Side-chain replacements in a minibinder against an Rv2175c C-terminal domain-containing protein

The target, an Rv2175c C-terminal domain-containing protein from Alphaproteobacteria: MEAQVIADTALLAQAFARGSAMKRDMLRVEGGVLSPDEFACRARLKVAELDEEPLLWLDIDGERVYPAFQIAGDGLLPGIGAVVEAFAIEEAWMRVNFMLTSDARLGGKRPVDALREGRISEVIEASQAYGEHGAA

The starting minibinder, 75 residues long: SKLLKLFIYFLKYAKDNLEKQEKLFEEIKKEYKKEKKEAKKKGDKEKEKELEKLWDEIFQEYKLQKSDSYNKKKQ

Predicted starting complex, target first:
Amino acid sequence: MEAQVIADTALLAQAFARGSAMKRDMLRVEGGVLSPDEFACRARLKVAELDEEPLLWLDIDGERVYPAFQIAGDGLLPGIGAVVEAFAIEEAWMRVNFMLTSDARLGGKRPVDALREGRISEVIEASQAYGEHGAA
Amino acid sequence: SKLLKLFIYFLKYAKDNLEKQEKLFEEIKKEYKKEKKEAKKKGDKEKEKELEKLWDEIFQEYKLQKSDSYNKKKQ
């Protein structure tokens, strides 16, 4: 194997390892992720109803998991469904990243925090704009 | 693939440089959208999944590289 191919492979392996570690760290933020049964219980939903709700979920090692930040008290975070429906992008990890990252369109607040404050229309507009260009 | 080649180029030449990171990431994103659109036109679901997995890795590394560069600049 040529030295350049070996060096390129090592660069890719390092990048992939860093990405996996960051994903694990992100999954621990805001109460982590929940199984479908656990999430439905906390959201006061039946498991079958999860497919009917516009919700964020991730495929982790073949298993569907739901970020817990979508729970507020004894139900779904108000506005989460409308925000999820508004995304221009479809990539699940990008959507989760949007929710947990400070956004200039929200005055530097995270979308999840702005939703908890009831700023639903602002977060919907921000989700529509996310990923259409650069970081915005 | 061209997407993978662009990502390798990013890893080699954009390290510690916020401006290059942003410029190259935009080129990578354009290529991802192009390749994904082509895969959708062909109905190639396996390629679509492959591209999304690679894109997820690229996006995570982009975030990490920006964070690293920002912290170095603040030091």

The site combines helical surface with loops. Binder helix 1 lays Leu4, Phe7, Ile8 and Leu11 against a nonpolar patch formed by target Leu11, Leu12 and Ala15. Helix 2 presents lysines to target Glu90 and Glu91. Helix 3 pairs acidic side chains with target Arg18 and Lys23 and covers target Met22 and Met94. All structures and effects described here come from computation, not from experiment.

The first variant combines Ile8 to Phe, Glu26 to Gln and Leu64 to Met, and its predicted binding is far weaker than that of the starting design, the current lead. No reliable complex emerges. In the lead, Ile8 rests on target Asp8 and Leu12, and Leu64 on target Arg18 and Met22. Reshaping either contact could spoil the fit, but the replacements cannot be judged separately.

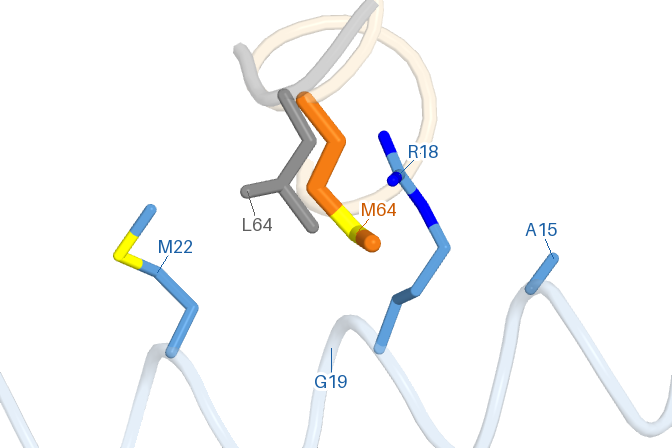
Leu64 to Met laid onto the lead's pose, with the old side chain gray, the new one orange and target Ala15, Arg18, Gly19 and Met22 blue. Only one of the repeated predictions is pictured each time, with dashes for its possible hydrogen bonds; the text follows the consensus of the predictions, so the two can differ.

For Gln65 to Met, the call is that predicted binding is sharply down. Binder Gln65 only grazes target Arg18, yet the methionine variant cannot be placed with confidence. So small a contact does not explain the loss.

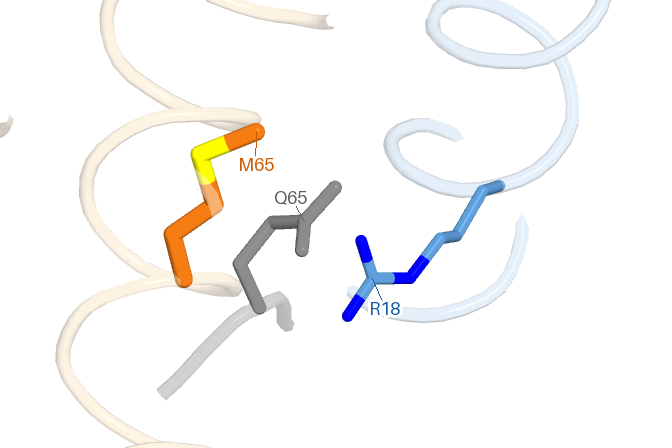
Gln65 to Met beside target Arg18.

Glu26 to Gln, Tyr32 to Leu and Leu64 to Ile are expected to make the binder far less potent than the current lead. The binding mode becomes uncertain. Binder Tyr32 lies against target Glu91 and hydrogen-bonds to it, a bond that a leucine side chain cannot make, though its share of the loss is unknown.

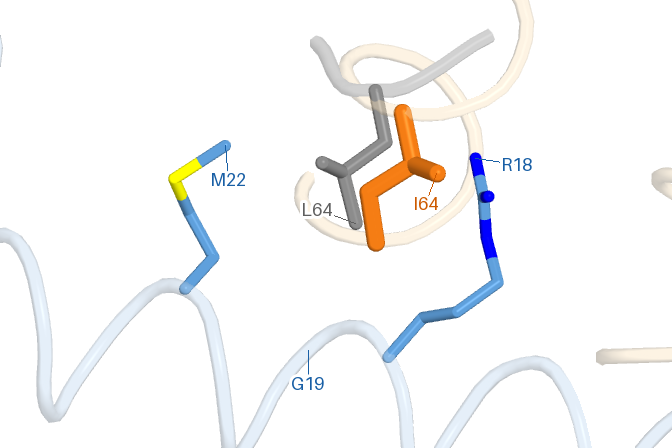
Leu64 to Ile, overlaid on the lead's pose near target Arg18, Gly19 and Met22.

With Leu4 to Trp, Leu11 to Ile and Glu61 to Asp, modelled binding is much weaker, and there is no dependable pose. Both binder leucines sit on the nonpolar patch around target Leu12, and Glu61 forms a salt bridge with target Arg18. Added bulk, altered branching and a shorter acid could each disturb this arrangement.

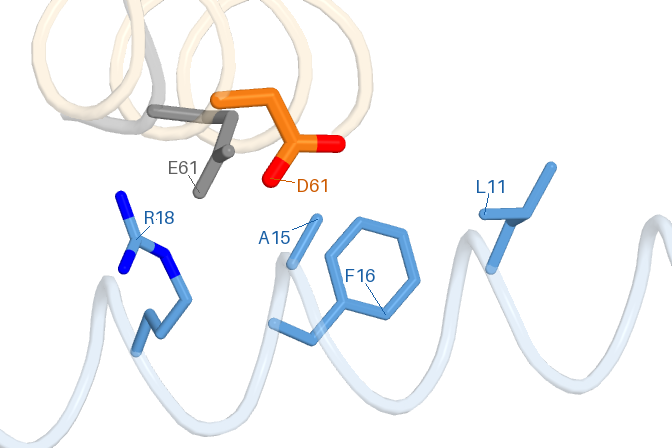
Glu61 to Asp on the lead's pose, with target Leu11, Ala15, Phe16 and Arg18.

The prediction for Lys36 to Glu, Leu54 to Gly and Phe59 to His is that binding is steeply down. The variant finds no convincing placement. An acid at binder position 36 probably repels target Glu90 and Glu91, the lysine's partners. Glycine may also loosen helix 3, and histidine is a more polar neighbour for target Met94.

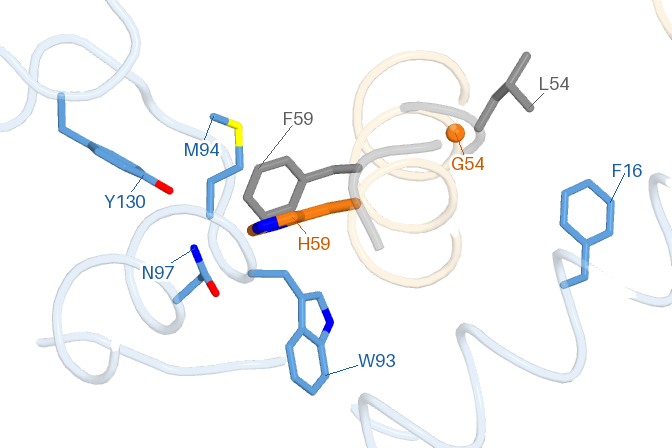
Phe59 to His and Leu54 to Gly on the lead's pose, near target Phe16, Trp93, Met94 and Asn97.

Lys40 to Ser is predicted to leave the binder about equally potent. The salt bridge to target Glu90 disappears, as does one between binder Glu57 and target Lys23. Such pairs may contribute little when water competes for the charges. The replacement is not kept.

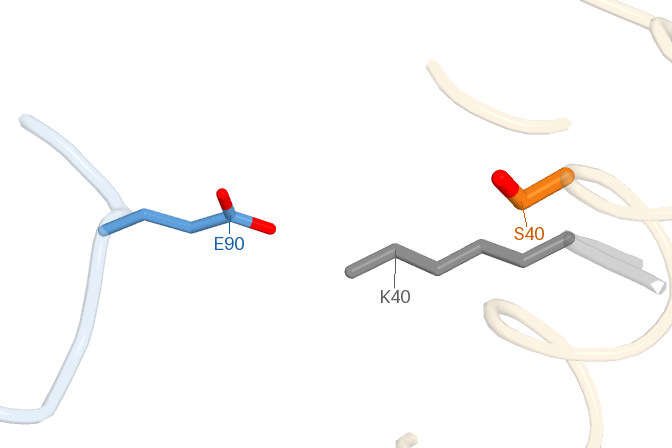
Lys40 to Ser beside target Glu90.

The variant with Glu26 to Ala, Asp56 to Gln and Phe59 to Leu has far weaker computed binding than the current lead. Its pose is unresolved. Glutamine removes the charge that pairs with target Lys23, and leucine offers less surface to target Met94 and Asn97, so either may contribute.

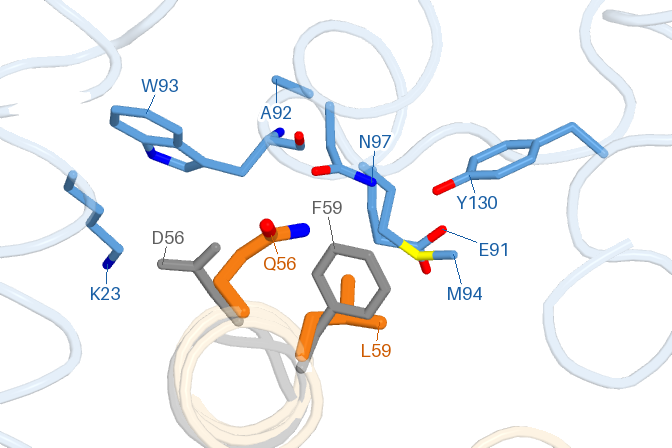
Phe59 to Leu and Asp56 to Gln on the lead's pose, near target Lys23, Trp93, Met94 and Asn97.

For Glu61 to Tyr, predicted binding is down. Tyrosine keeps the contact with target Ala15 but gives up the salt bridge to target Arg18. The binder shifts, gaining contacts with target Phe16 and Ile89 while its Tyr32 leaves target Glu91 and its Lys36 loses target Glu90. The cost may reflect accommodation of the ring as well as the missing charge.

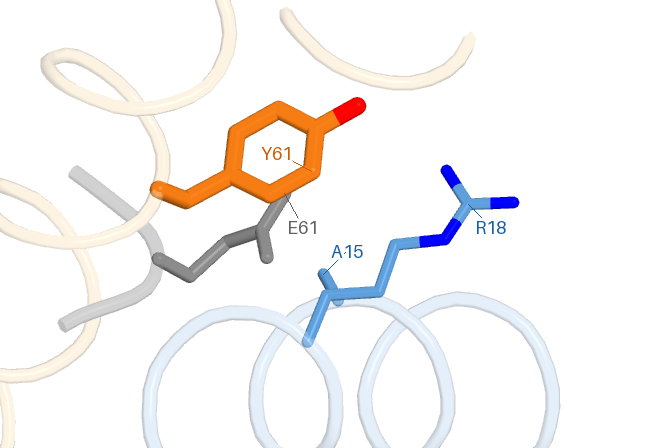
Glu61 to Tyr with target Ala15 and Arg18.

Lys12 to Tyr is expected to render the binder much less potent. No trustworthy complex is found. The lysine pairs with target Asp8 and leans on target Leu11, which suggests that a flexible cation suits this spot better than a neutral ring.

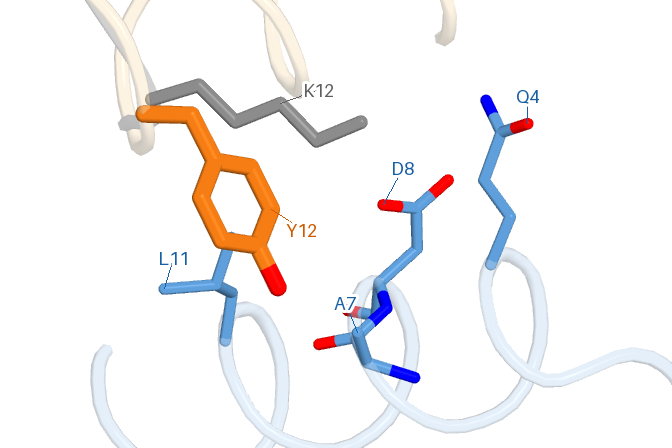
Lys12 to Tyr on the lead's pose, near target Gln4, Asp8 and Leu11.

With Tyr9 to Lys, Lys12 to Arg and Ser67 to Arg, predicted binding is stronger than the current lead's. Arg12 preserves the salt bridge to target Asp8, while binder positions 9 and 67 have no lasting contact before or after. Elsewhere, binder Lys40 pairs with target Glu132, and binder Glu52 reaches target Ile89 and the Glu90 backbone. The links from binder Tyr32 to target Glu91 and binder Lys36 to target Glu90 lapse. No single replacement can be credited, and all three pass into the new lead.

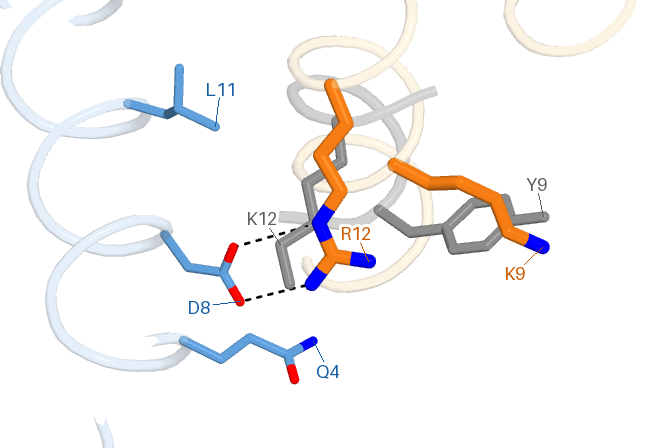
Lys12 to Arg and Tyr9 to Lys, with target Gln4, Asp8 and Leu11.

The call on Lys29 to Tyr, Lys36 to Leu and Leu64 to Asp is that computed binding is heavily down. The model settles on no clear pose. Both lysines only brush the target, whereas Leu64 covers target Arg18 and Met22. A short acid against the methionine is one plausible cause.

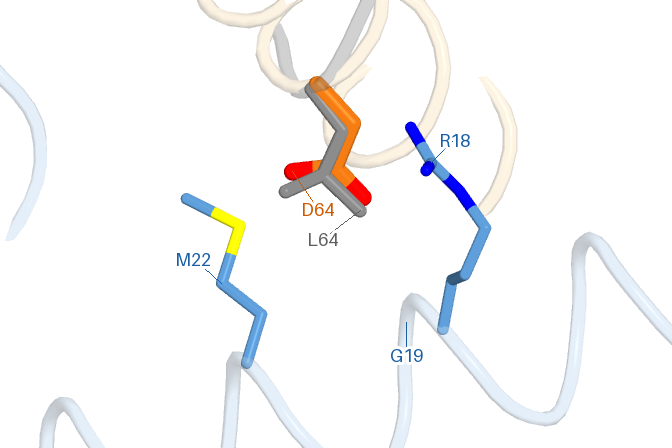
Leu64 to Asp on the lead's pose, near target Arg18, Gly19 and Met22.

Lys29 to Ser, Gln60 to Arg and Asp68 to Leu are predicted to make the binder far less potent, with no secure placement. In the lead, Gln60 lies against target Lys23 and hydrogen-bonds to target Asn97, and Asp68 pairs with target Arg18. Adding a cation and removing an anion probably suits this basic stretch poorly.

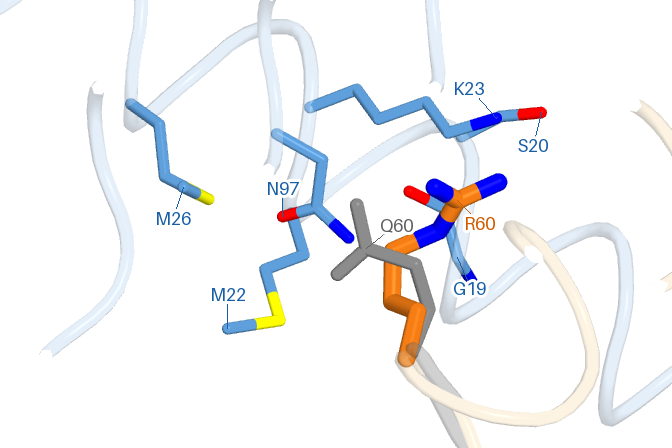
Gln60 to Arg on the lead's pose, near target Gly19, Met22, Lys23 and Asn97.

The Lys36 to Asn variant shows much weaker modelled binding than the current lead. A glancing contact with target Ile89 gives way to an equally faint one with target Gly131, which does not account for the drop. Asparagine's low preference for helices might play a part.

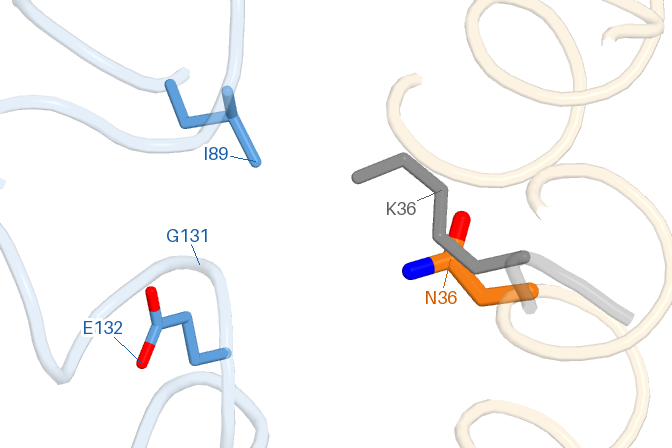
Lys36 to Asn with target Ile89, Gly131 and Glu132.

For Lys5 to Val, predicted binding is up. Neither side chain steadily touches the target, and the only new encounter brings binder Arg67 near the like charge of target Arg18. The contacts leave the gain unexplained. Val5 is carried forward in the current lead.

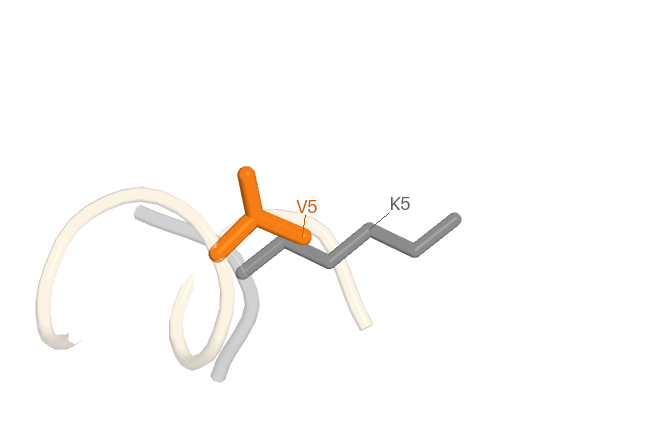
Lys5 to Val, with no target residue close enough to draw.

Tyr32 to Ser, Lys33 to Thr and Lys53 to Tyr are expected to leave the binder much less potent. Its position on the target is uncertain. In the lead, Lys33 rests on target His133 and bonds to its backbone, Lys53 meets target Glu91, and Tyr32 makes only light contacts. The shorter side chains on helix 2 may fail to reach the loops.

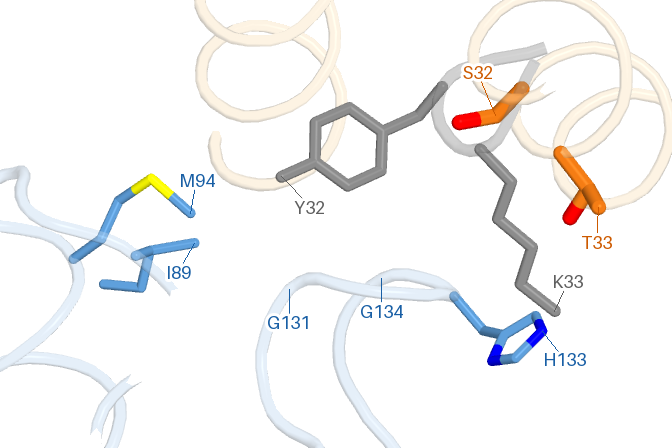
Lys33 to Thr and Tyr32 to Ser, near target Ile89, Met94, Gly131 and His133.

With Glu26 to Gln, Lys29 to Tyr and Gln60 to Leu, computed binding is stronger. The pose shifts, and helix 2 engages the target's C-terminal loop differently. Gln26 hydrogen-bonds to the backbone of target His133, Tyr29 to that of target Gly131, and both Tyr29 and binder Phe25 lie on target Gly134. Glycine has no side chain, so rings can approach its backbone closely.

Leu60 gives up the hydrogen bond to target Asn97 and settles against target Gly19, Met22 and Lys23, a surface that plausibly favors a nonpolar partner. Binder Tyr32 regains target Glu91, while binder Glu52 loses its hold on target Ile89 and the Glu90 backbone. Gln26 and Tyr29 each appear earlier in poorly performing combinations, so a group's result says little about one member. All three replacements join the current lead.

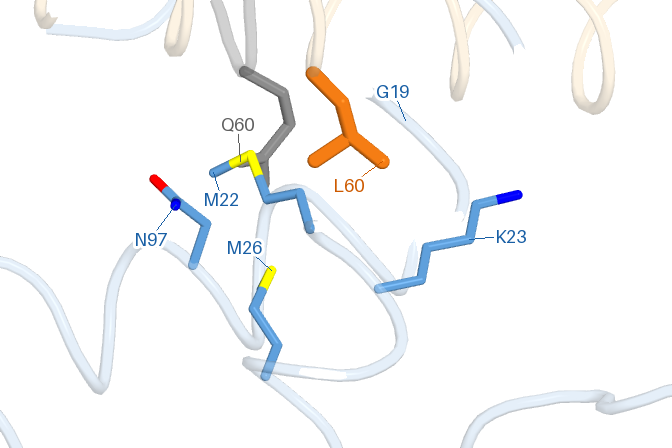
Gln60 to Leu among target Gly19, Met22, Lys23, Met26 and Asn97.

The prediction for Phe25 to Leu, Lys40 to Arg and Glu61 to Gln is that binding is sharply down. Arg40 keeps the salt bridge to target Glu90, but Leu25 leaves target Gly134 and only skims target Ala135. Gln61 holds target Arg18 through a hydrogen bond in place of a salt bridge, and binder Leu60 loses target Met22. These losses may add up, despite new contacts along the terminal loop.

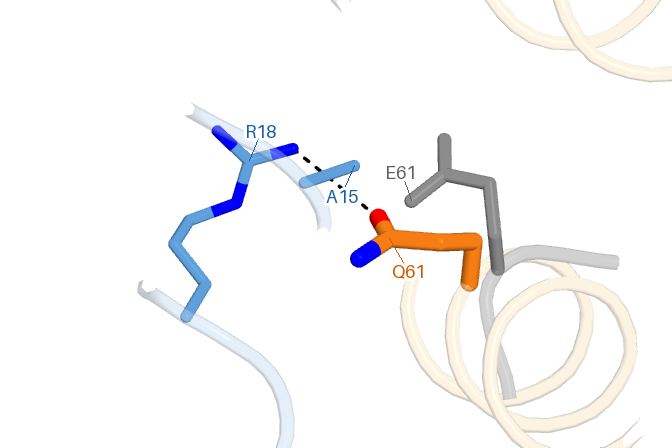
Glu61 to Gln with target Ala15 and Arg18.

Leu64 to Val is expected to leave the binder about as potent as the current lead. Valine still meets target Arg18 and Met22, so a smaller nonpolar group seems sufficient. Binder Phe25 loses target Gly134, and binder Gln26 moves its bond from the backbone of target His133 to that of Ala135. The lead retains Leu64.

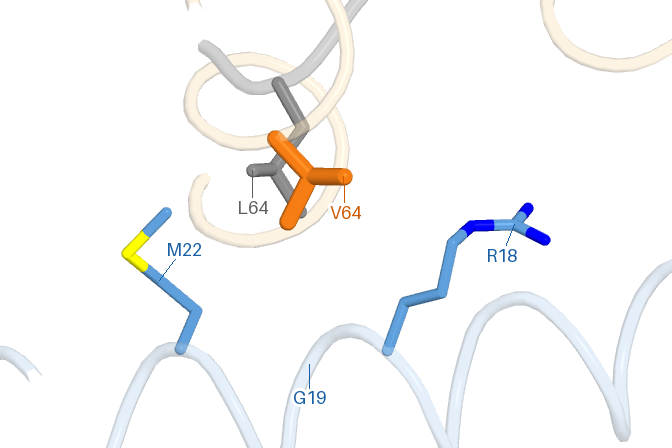
Leu64 to Val with target Arg18, Gly19 and Met22.

The variant with Trp55 to Leu, Glu61 to Ala and Lys63 to Leu has predicted binding on par with the current lead's. Leu55 keeps target Glu91 but loses target Met94, Ala61 cannot pair with target Arg18, and backbone bonds to target Gly131 and His133 lapse. Leu63, however, sits against target Met22, Met26 and Asn97, where lysine makes little contact. This added packing may offset the losses. The replacements are not carried forward.

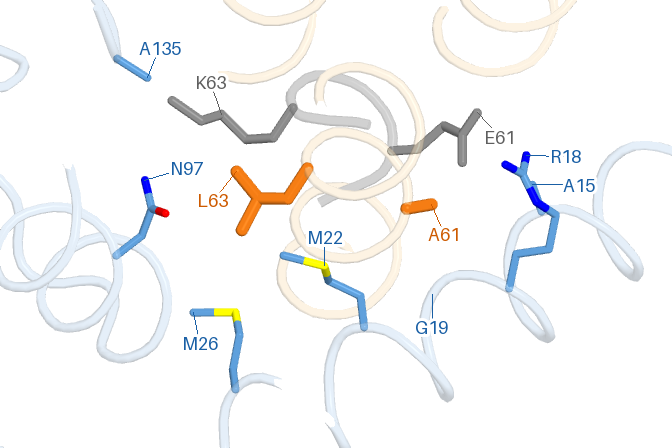
Lys63 to Leu and Glu61 to Ala, near target Ala15, Arg18, Met22, Met26 and Asn97.

The best design overall carries Lys5 to Val, Tyr9 to Lys, Lys12 to Arg, Glu26 to Gln, Lys29 to Tyr, Gln60 to Leu and Ser67 to Arg. Its interface is modelled with confidence, and its predicted binding is far stronger than that of the starting design.

Final sequence: SKLLVLFIKFLRYAKDNLEKQEKLFQEIYKEYKKEKKEAKKKGDKEKEKELEKLWDEIFLEYKLQKRDSYNKKKQ

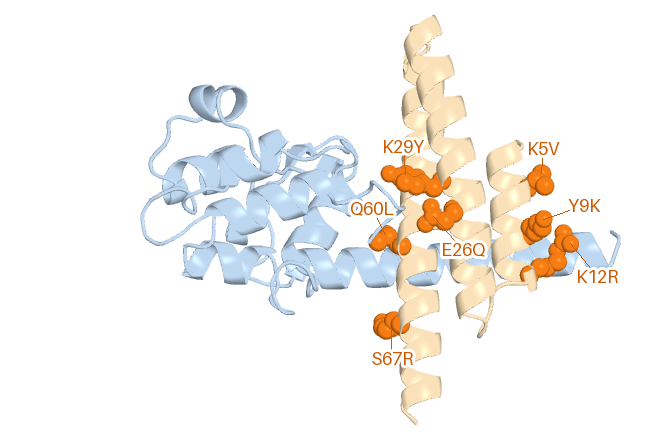
The whole final complex, with the target pale blue, the binder pale orange and side chains that differ from the start as orange spheres.

The predictions favor a binder that engages this target with all three helices. On helix 1, nonpolar residues at positions 4, 7, 8 and 11 cover the patch around target Leu12, and position 12 calls for lysine or arginine opposite target Asp8. On helix 2, the favored arrangement has rings at 25 and 29 over target Gly134, side chains at 26 and 29 that bond to the loop's backbone, and Tyr32 and Lys36 facing the target's acidic Glu90 and Glu91 loop.

On helix 3, the favored design has nonpolar residues at 55 and 59 against target Met94 and at 60 and 64 against target Met22. Acids flank them, at 57 for target Lys23 and at 61 and 68 for target Arg18. There is some latitude: serine at binder position 40 and valine at 64 each change predicted binding little, and the acid at 61 is dispensable in one combination.

The clearest replacements to avoid are those predicted to weaken binding on their own: tyrosine at 12 or 61, asparagine at 36 and methionine at 65. The combined variants also caution, less firmly, against an acid at 36 or 64, arginine at 60 and glycine within helix 3.